Q: A target tryptophan sits at one edge of this site on FolD, a bifunctional protein from the Terrabacteria group.

Target: MAQLLKGAAVATSLCEDLLPRINKLVQAHITPTLAVIRVGEDAGALSYERAAQKRADKLGCKLKVYAFDEDVSQQQLITQITKINEDSSIHGCLLFRPLPKTLDERLICNTLLPQKDVDGITQGSLYGVFAGQKVGFAPCTAQACMAMLDYYGIDICGKHVCVIGRSLVIGRPVSMLAQHRNATVTMCHSKTKDLTKHLQAADIIIAALGHARFVTSNMVLEHQTLIDVGINWDASAQKLVGDVDFEHVEPKVCAITPVPGGIGSITTTILMQHVVEAAEIQQVLKA

Starting minibinder: MSFEELKEQAREKIKNVIGKDVDDLLELIEDLAAIASSAYASGDFELFQFMIAILEVLAEETDNDEVKEKLEELIDIFEEEYFQAKRISRYA

The two are predicted to dock like this:
Amino acid sequence: MAQLLKGAAVATSLCEDLLPRINKLVQAHITPTLAVIRVGEDAGALSYERAAQKRADKLGCKLKVYAFDEDVSQQQLITQITKINEDSSIHGCLLFRPLPKTLDERLICNTLLPQKDVDGITQGSLYGVFAGQKVGFAPCTAQACMAMLDYYGIDICGKHVCVIGRSLVIGRPVSMLAQHRNATVTMCHSKTKDLTKHLQAADIIIAALGHARFVTSNMVLEHQTLIDVGINWDASAQKLVGDVDFEHVEPKVCAITPVPGGIGSITTTILMQHVVEAAEIQQVLKA
Amino acid sequence: MSFEELKEQAREKIKNVIGKDVDDLLELIEDLAAIASSAYASGDFELFQFMIAILEVLAEETDNDEVKEKLEELIDIFEEEYFQAKRISRYA
């Protein structure tokens, strides 16, 4: 029976660590402030915005919402992002994606300064992750994987980490974050031959491919830790499931994240952690 | 309809259930979660928002810590992880 790697405990611990840092900033007359840019009124995005507001309130941080209609022009968004870049009272910015298809999402996203790119969507942030340099921030989902390992005391130095998936949002950044922690990393994908061989060679498996129940019990071994980043809708079960076949894998392995309630439960708290870090960095650079 | 207006409607609908024992409330919560999940999947986002509002009001009104913790966990899942599922699927 595996140890369950629950995200709620990680999020609570992260918030407890953030409070003294936020209090120190507030004593210096700095309130960590997140700008949120939302185009349209997607119900999921509105619910996430409410969750972010609740998190910010609990931490004593501010949230500023910049809402636009779906017919917003590219120039209007670029102008707003430029204003956010120049506003020293705003420390981070979250741009809800995807943008309407009529807009150049890549151009708009890269208008944001890496120093305010708290969800790691810009080229500068991705370069910082690749190079192991403090330029921007890692994507929150990838960072949440590291926070999970840290909270549960899972040291990956010298260990084999296998990552399934190579997206810019998850697989590539998490592979580099693990590499920077001295893990030996194997990155797998849809063209990988003999995937099971690679998975069974690993100490830790990070599944980030967006395919419900893809990793099965015959692909894994009892000593392994599974970090399931996938969140997929299973219409027949009427619920969210991960990339791992949890029902059959959980009894076999050493540790596993659930879905929901695993990595996805941490990401909003990581977002606020990045905002606090951005405010701390801005204070140091100005001093 | 604003989320606060949805919560007001939710308060009226749950008046007679808030006093139920823990086991009955936990069973009700599972039923509400299933309805919320189905509403999201079918694109009935107005119902999805209303189901979240019901869960929030129950969490505010209950005196039982176990029930409150379960409700807060479900609210976090529906507000945070369902949006991420759509985004992860698109960019994975």

How does the binder meet that residue?

A: Binder Ser37, Ala41 and Tyr82 rest against target Trp233, and the binder's fourth helix supplies most other contacts. All structures and binding outcomes here are computed, not measured.

Q: Round one makes mutations E80I and F83Y. Binder Glu80 touches target Tyr48 and Ala51 and pairs with Arg55; binder Phe83 lies against target Gly44, Ala45, Tyr48 and Phe96. Are they beneficial?

A: Yes, predicted binding improves, making this the running best. Ile80 trades the salt bridge for contact with target Thr268, while Tyr83 packs as before. Added nonpolar packing may help, but neither mutation is isolated.

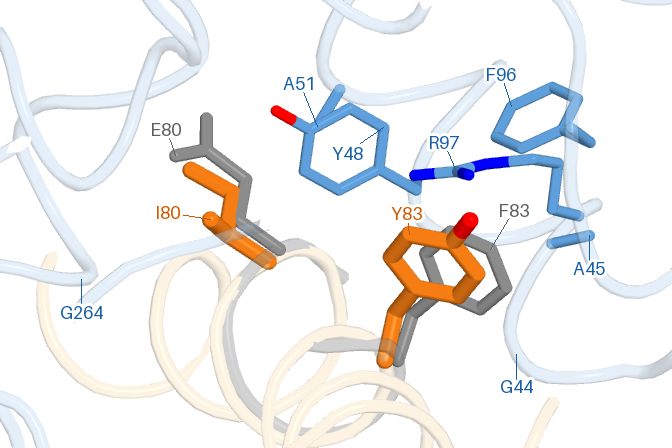
E80I and F83Y near target Tyr48, Ala51 and Phe96, with old side chains gray, new ones orange and target residues blue. Throughout, dashed lines are the polar contacts of just the one model drawn; some don't hold up in repeat predictions, and the text doesn't count them.

Q: Binder Arg87 pairs with target Asp119 but sits near target Arg97. Does the R87L variant hold on as well?

A: Even better, the predictions say, so it is carried forward. Leu87 packs against that arginine; relieving repulsion probably outweighs losing the salt bridge.

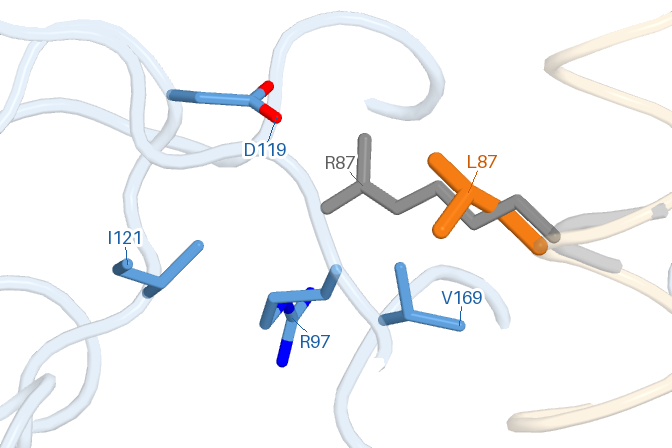
R87L beside target Arg97 and Asp119.

Q: Binder Glu81 touches target Ile231, Pro260, Gly264 and Ser265 and hydrogen-bonds to Gly261's backbone. With E81L, would binding remain the same?

A: No, predicted binding falls sharply. Leucine keeps most of the packing but loses target Ser265 and the hydrogen bond, suggesting this loop needs a polar partner.

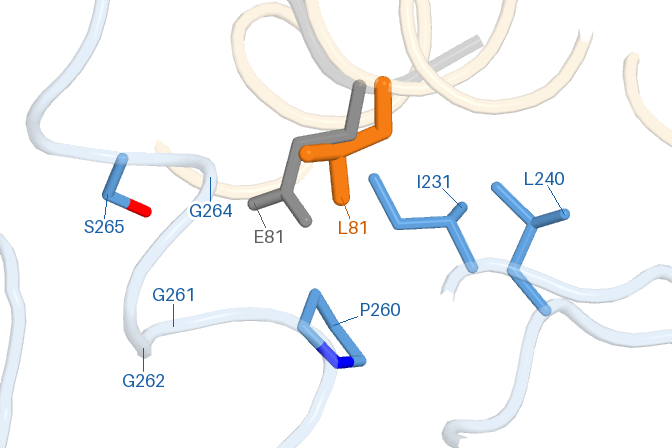
E81L by target Pro260, Gly261 and Ser265.

Q: Binder Phe3 rests on target Arg50, and binder Glu56 pairs with target Lys54. Could F3Y with E56K boost binding?

A: No, a large drop is predicted. Tyr3 keeps its contact, but Lys56 approaches target Arg50, and binder Glu56 and Glu79 no longer bridge to target Lys54. Charge reversal is the likely cause.

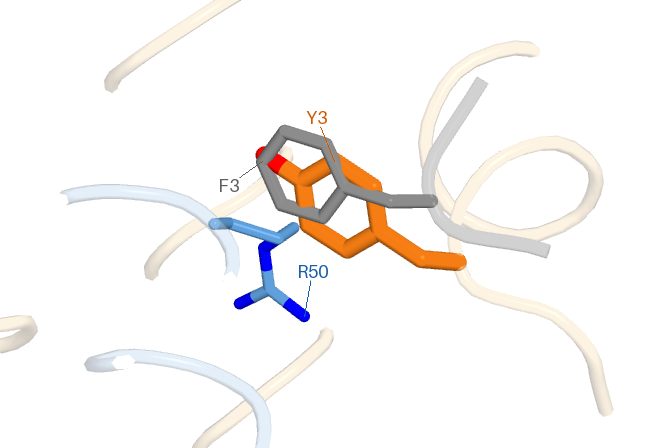
F3Y beside target Arg50.

Q: Binder Phe48 grazes target Ser47; binder Ile80 touches target Tyr48, Ala51 and Thr268. Which way do F48L and I80K push binding?

A: Steeply downward, as modelled. Leu48 makes no lasting contact, while Lys80 leaves target Tyr48 and nears Arg55, where repulsion may contribute.

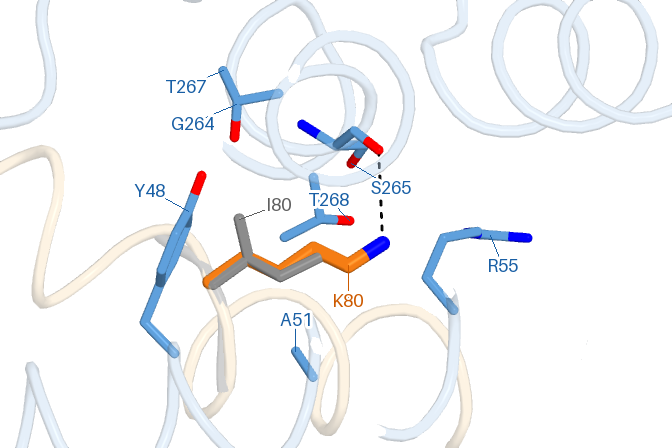
I80K among target Tyr48, Ala51 and Arg55.

Q: Binder Phe45 touches target Ala43, binder Glu81 bonds to target Gly261, and binder Leu87 meets target Arg97. Are F45I, E81T and L87E beneficial?

A: No, they are predicted to be very detrimental. Ile45 keeps its contact and Glu87 pairs with target Arg97, but the short Thr81 loses the Gly261 bond, and binder Tyr91 loses its bond to target Glu105. Those losses may outweigh the new salt bridge.

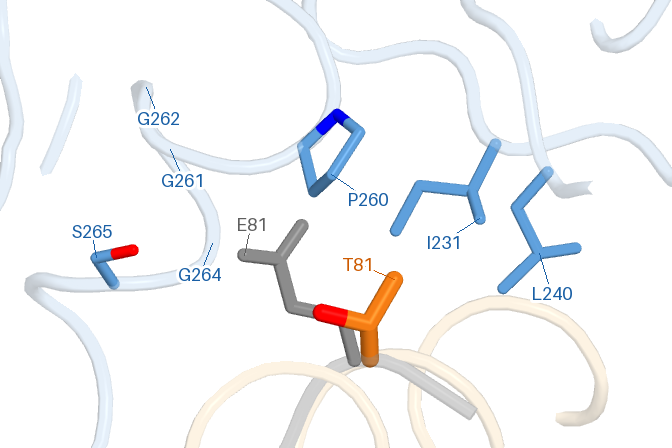
E81T near target Ile231, Leu240 and Gly261.

Q: Binder Gln49 hydrogen-bonds to target Ala43, Ser47 and Arg50; binder Ala92 skims target Ser167, Val169 and Ile170. With Q49D and A92N, does it hold on as well?

A: About as well, by prediction, and the running best stands. Asp49 pairs with target Arg50, and Asn92 bonds to target Ser167 and Ala208's backbone. Gains and losses may cancel.

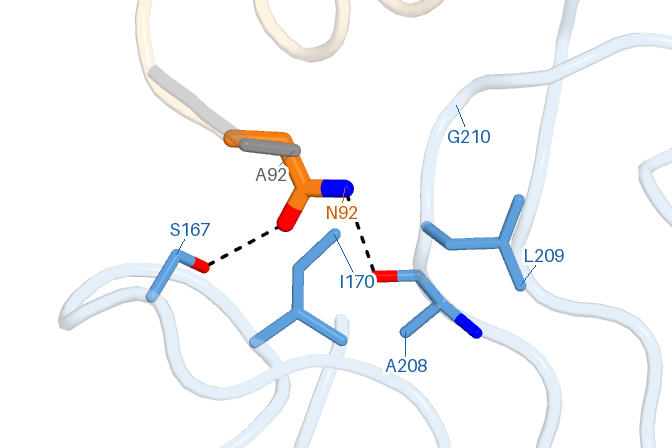
A92N near target Ser167 and Ala208.

Q: Binder Gln49 has those same bonds, binder Ile77 touches target Pro260, and binder Glu79 pairs with target Arg50 and Lys54. Would Q49E, I77H and E79Y leave binding unchanged?

A: No, computed binding decreases. Glu49 pairs with target Arg50 and His77 adds target Leu240, but Tyr79 replaces salt bridges with packing, and binder Glu81 loses its backbone bond. Either loss could matter.

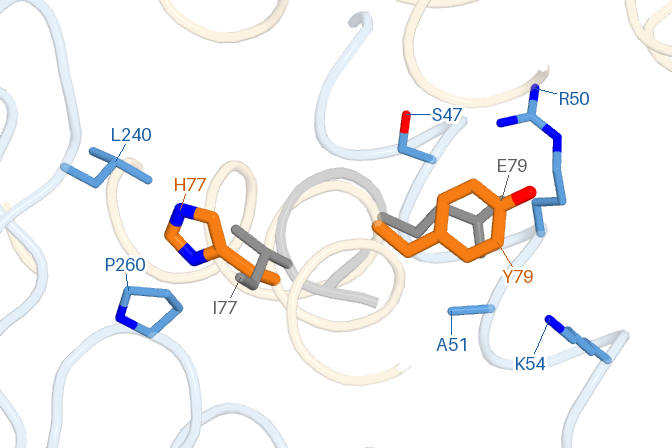
E79Y and I77H near target Arg50, Lys54 and Pro260.

Q: Could F3Y alone, where binder Phe3 meets target Arg50, boost binding?

A: No, predicted binding stays level, so it is not kept. Tyrosine packs as phenylalanine does, pointing to E56K as the earlier problem.

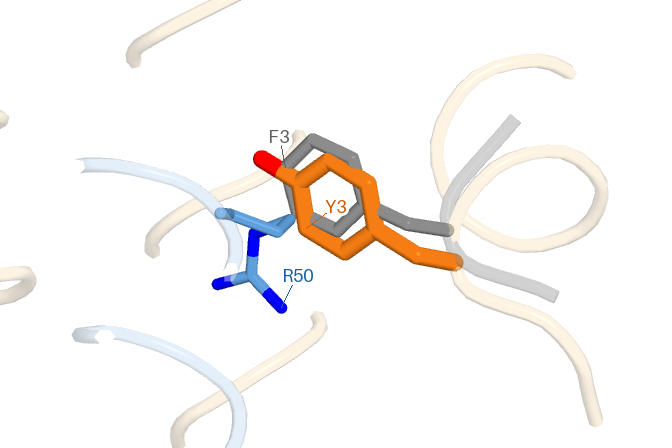
F3Y against target Arg50.

Q: Binder Lys86 pairs with target Asp42. Binder Tyr91 touches target Arg97, Pro98 and Val169 and hydrogen-bonds to Glu105. Where do K86R and Y91W send binding?

A: Far downward, in the predictions. Arg86 keeps the salt bridge, but Trp91 relocates to target Ile164, His189, Ser190 and Leu209. The larger ring may not fit tyrosine's place.

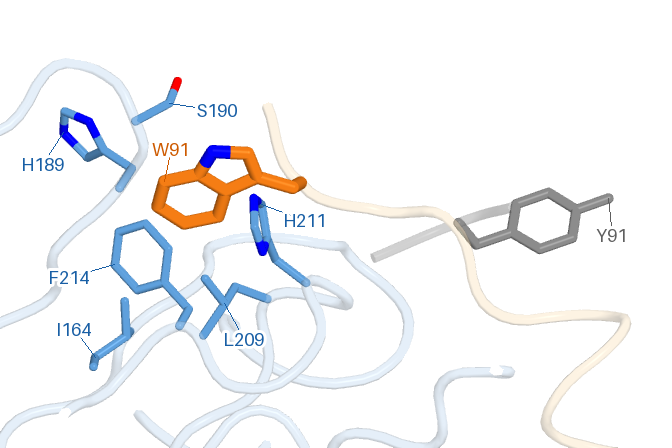
Y91W near target Ile164, His189 and Leu209, with the old binder laid onto the new pose.

Q: Are E56Q and Y91W beneficial, given binder Glu56's bridge to target Lys54 and binder Tyr91's bond to target Glu105?

A: No, predicted binding suffers greatly. Gln56 retains a hydrogen bond to target Lys54, while Trp91 finds no stable contact. Tryptophan is again a suspect, though never tried alone.

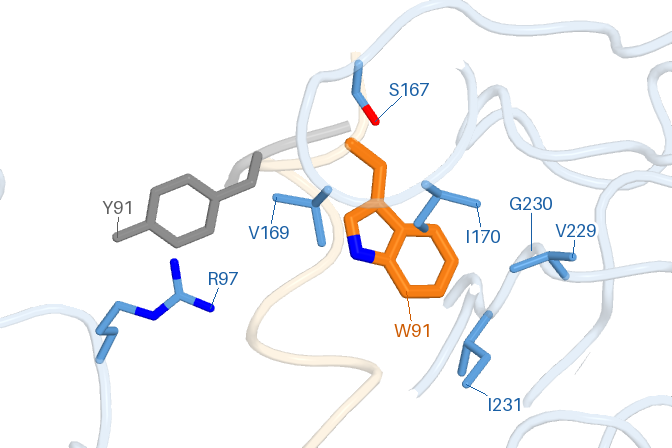
Y91W near target Arg97, Val169 and Ile170.

Q: Binder Phe48 and Phe78 only brush target Ser47. Does the F48L, F78A variant hold on as well?

A: No, less well, as computed. Leu48 loses touch, Ala78 still brushes the serine, and binder Gln49 loses its bond to target Ala43. These small changes explain little; the rings may support the binder's own fold.

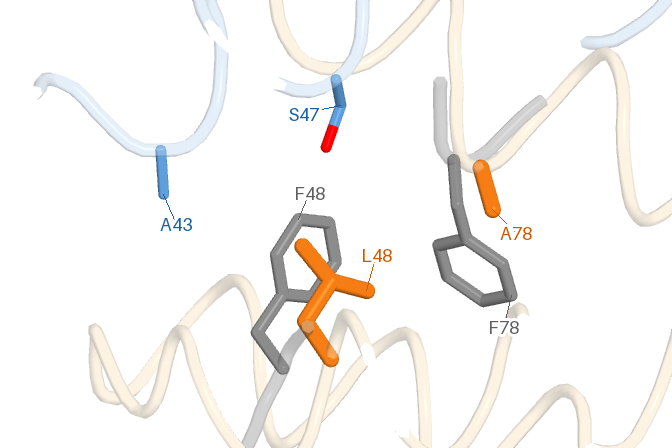
F48L and F78A near target Ala43 and Ser47.

Q: Binder Phe3, Ile77 and Phe78 meet target Arg50, Pro260 and, faintly, Ser47, respectively. With F3Y, I77T and F78L, would binding remain the same?

A: No, predicted binding increases, giving a new running best. The contacts are unchanged and do not explain it. Since F3Y alone is neutral, the other mutations probably contribute.

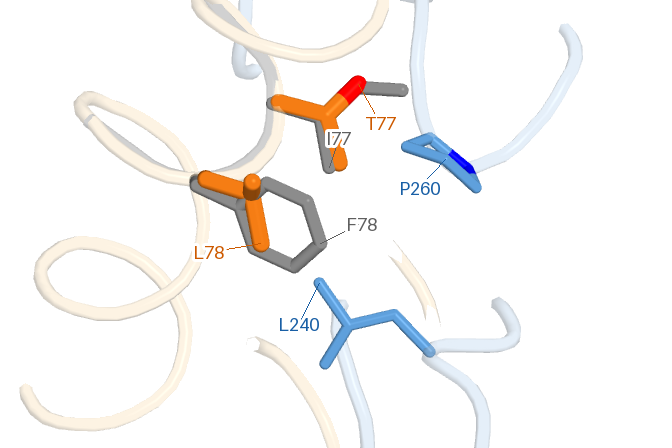
I77T and F78L near target Leu240 and Pro260.

Q: Binder Tyr40 grazes target Ala43 and Gly44, binder Lys86 meets target Asp42 and Pro98, and binder Ile88 touches target Ile170, Gly230 and Ile231. Could Y40F, K86R and I88F boost binding?

A: No, modelled binding drops heavily. Phe40 loses contact and Arg86 keeps only the salt bridge. Phe88 reaches target Thr141, which binder Gln84 stops bonding to, possibly through crowding.

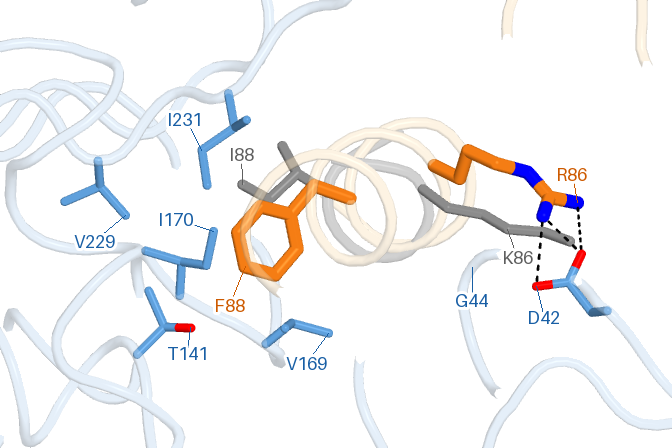
I88F and K86R near target Asp42, Thr141 and Ile170.

Q: Binder Ala41 touches target Trp233, binder Glu79 pairs with target Arg50 and Lys54, and binder Tyr91 bonds to target Glu105. Which way do A41E, E79M and Y91N push binding?

A: Strongly downward, by prediction. Glu41 still touches the tryptophan, but Met79 cannot form salt bridges and Asn91 touches only target Ser167. Both losses plausibly contribute.

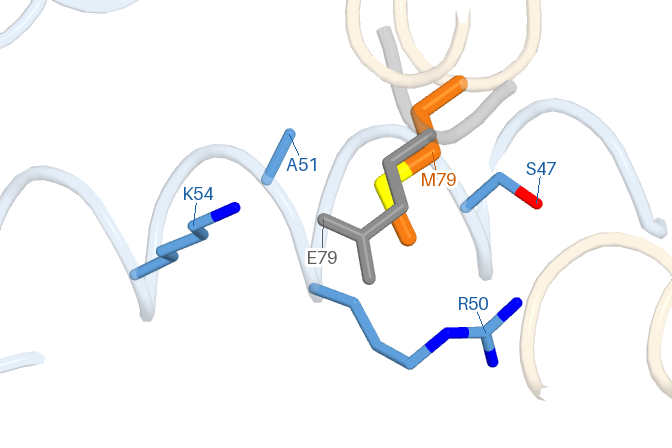
E79M beside target Ser47, Arg50 and Lys54.

Q: Binder Ser38 hydrogen-bonds to target Gln238, and binder Ala41 rests on target Trp233. Are S38N and A41F beneficial?

A: No, they are predicted to be detrimental. Asn38 keeps the bond and adds packing, and Phe41 also reaches target Leu240. The contacts do not explain the decline, though bulk might.

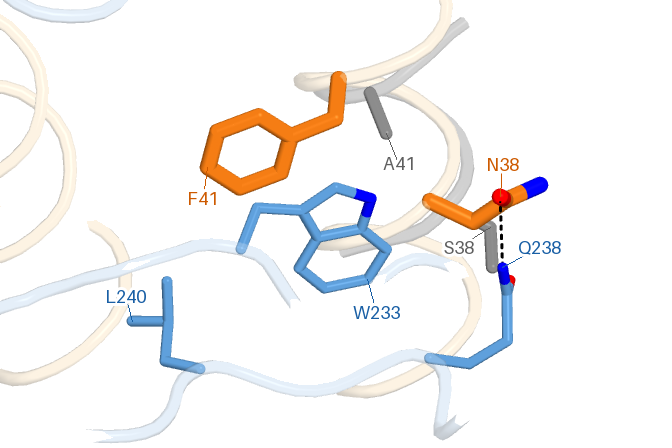
S38N and A41F near target Trp233, Gln238 and Leu240.

Q: Which design is best overall?

A: The one carrying F3Y, I77T, F78L, E80I, F83Y and R87L. Its modelled interface is confident, and its predicted binding far exceeds the start's.

Final design: MSYEELKEQAREKIKNVIGKDVDDLLELIEDLAAIASSAYASGDFELFQFMIAILEVLAEETDNDEVKEKLEELIDTLEIEYYQAKLISRYA

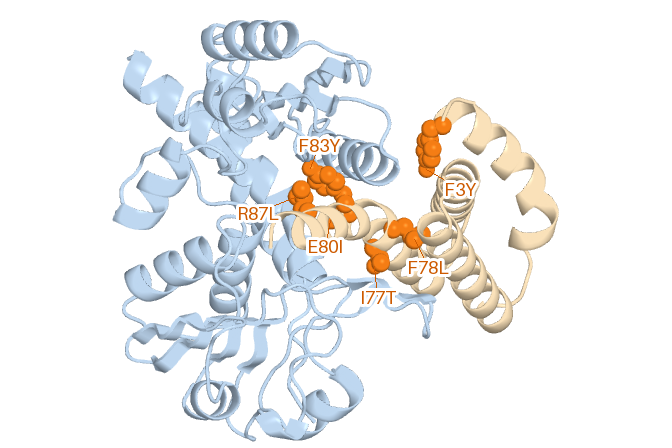
The final complex, with the target pale blue, the binder pale orange and side chains changed from the start as orange spheres.

Q: What does this target want from a binder?

A: The predictions favor a fourth helix combining nonpolar packing with well-placed polar groups. The clearest evidence supports binder Leu87 against target Arg97 and binder Glu81 bonding to target Gly261's backbone.

Combined mutations suggest more tentative preferences: binder Ile80 and aromatic Tyr83 around target Tyr48, binder Ile88 against target Ile170 and Ile231, and binder Tyr91 reaching target Glu105. Acidic binder Glu56 and Glu79 suit the patch formed by target Arg50 and Lys54.

The predictions disfavor positive charges near target Arg50, Arg55 or Arg97, losing glutamate at binder position 81, and probably larger side chains at binder positions 41, 88 and 91.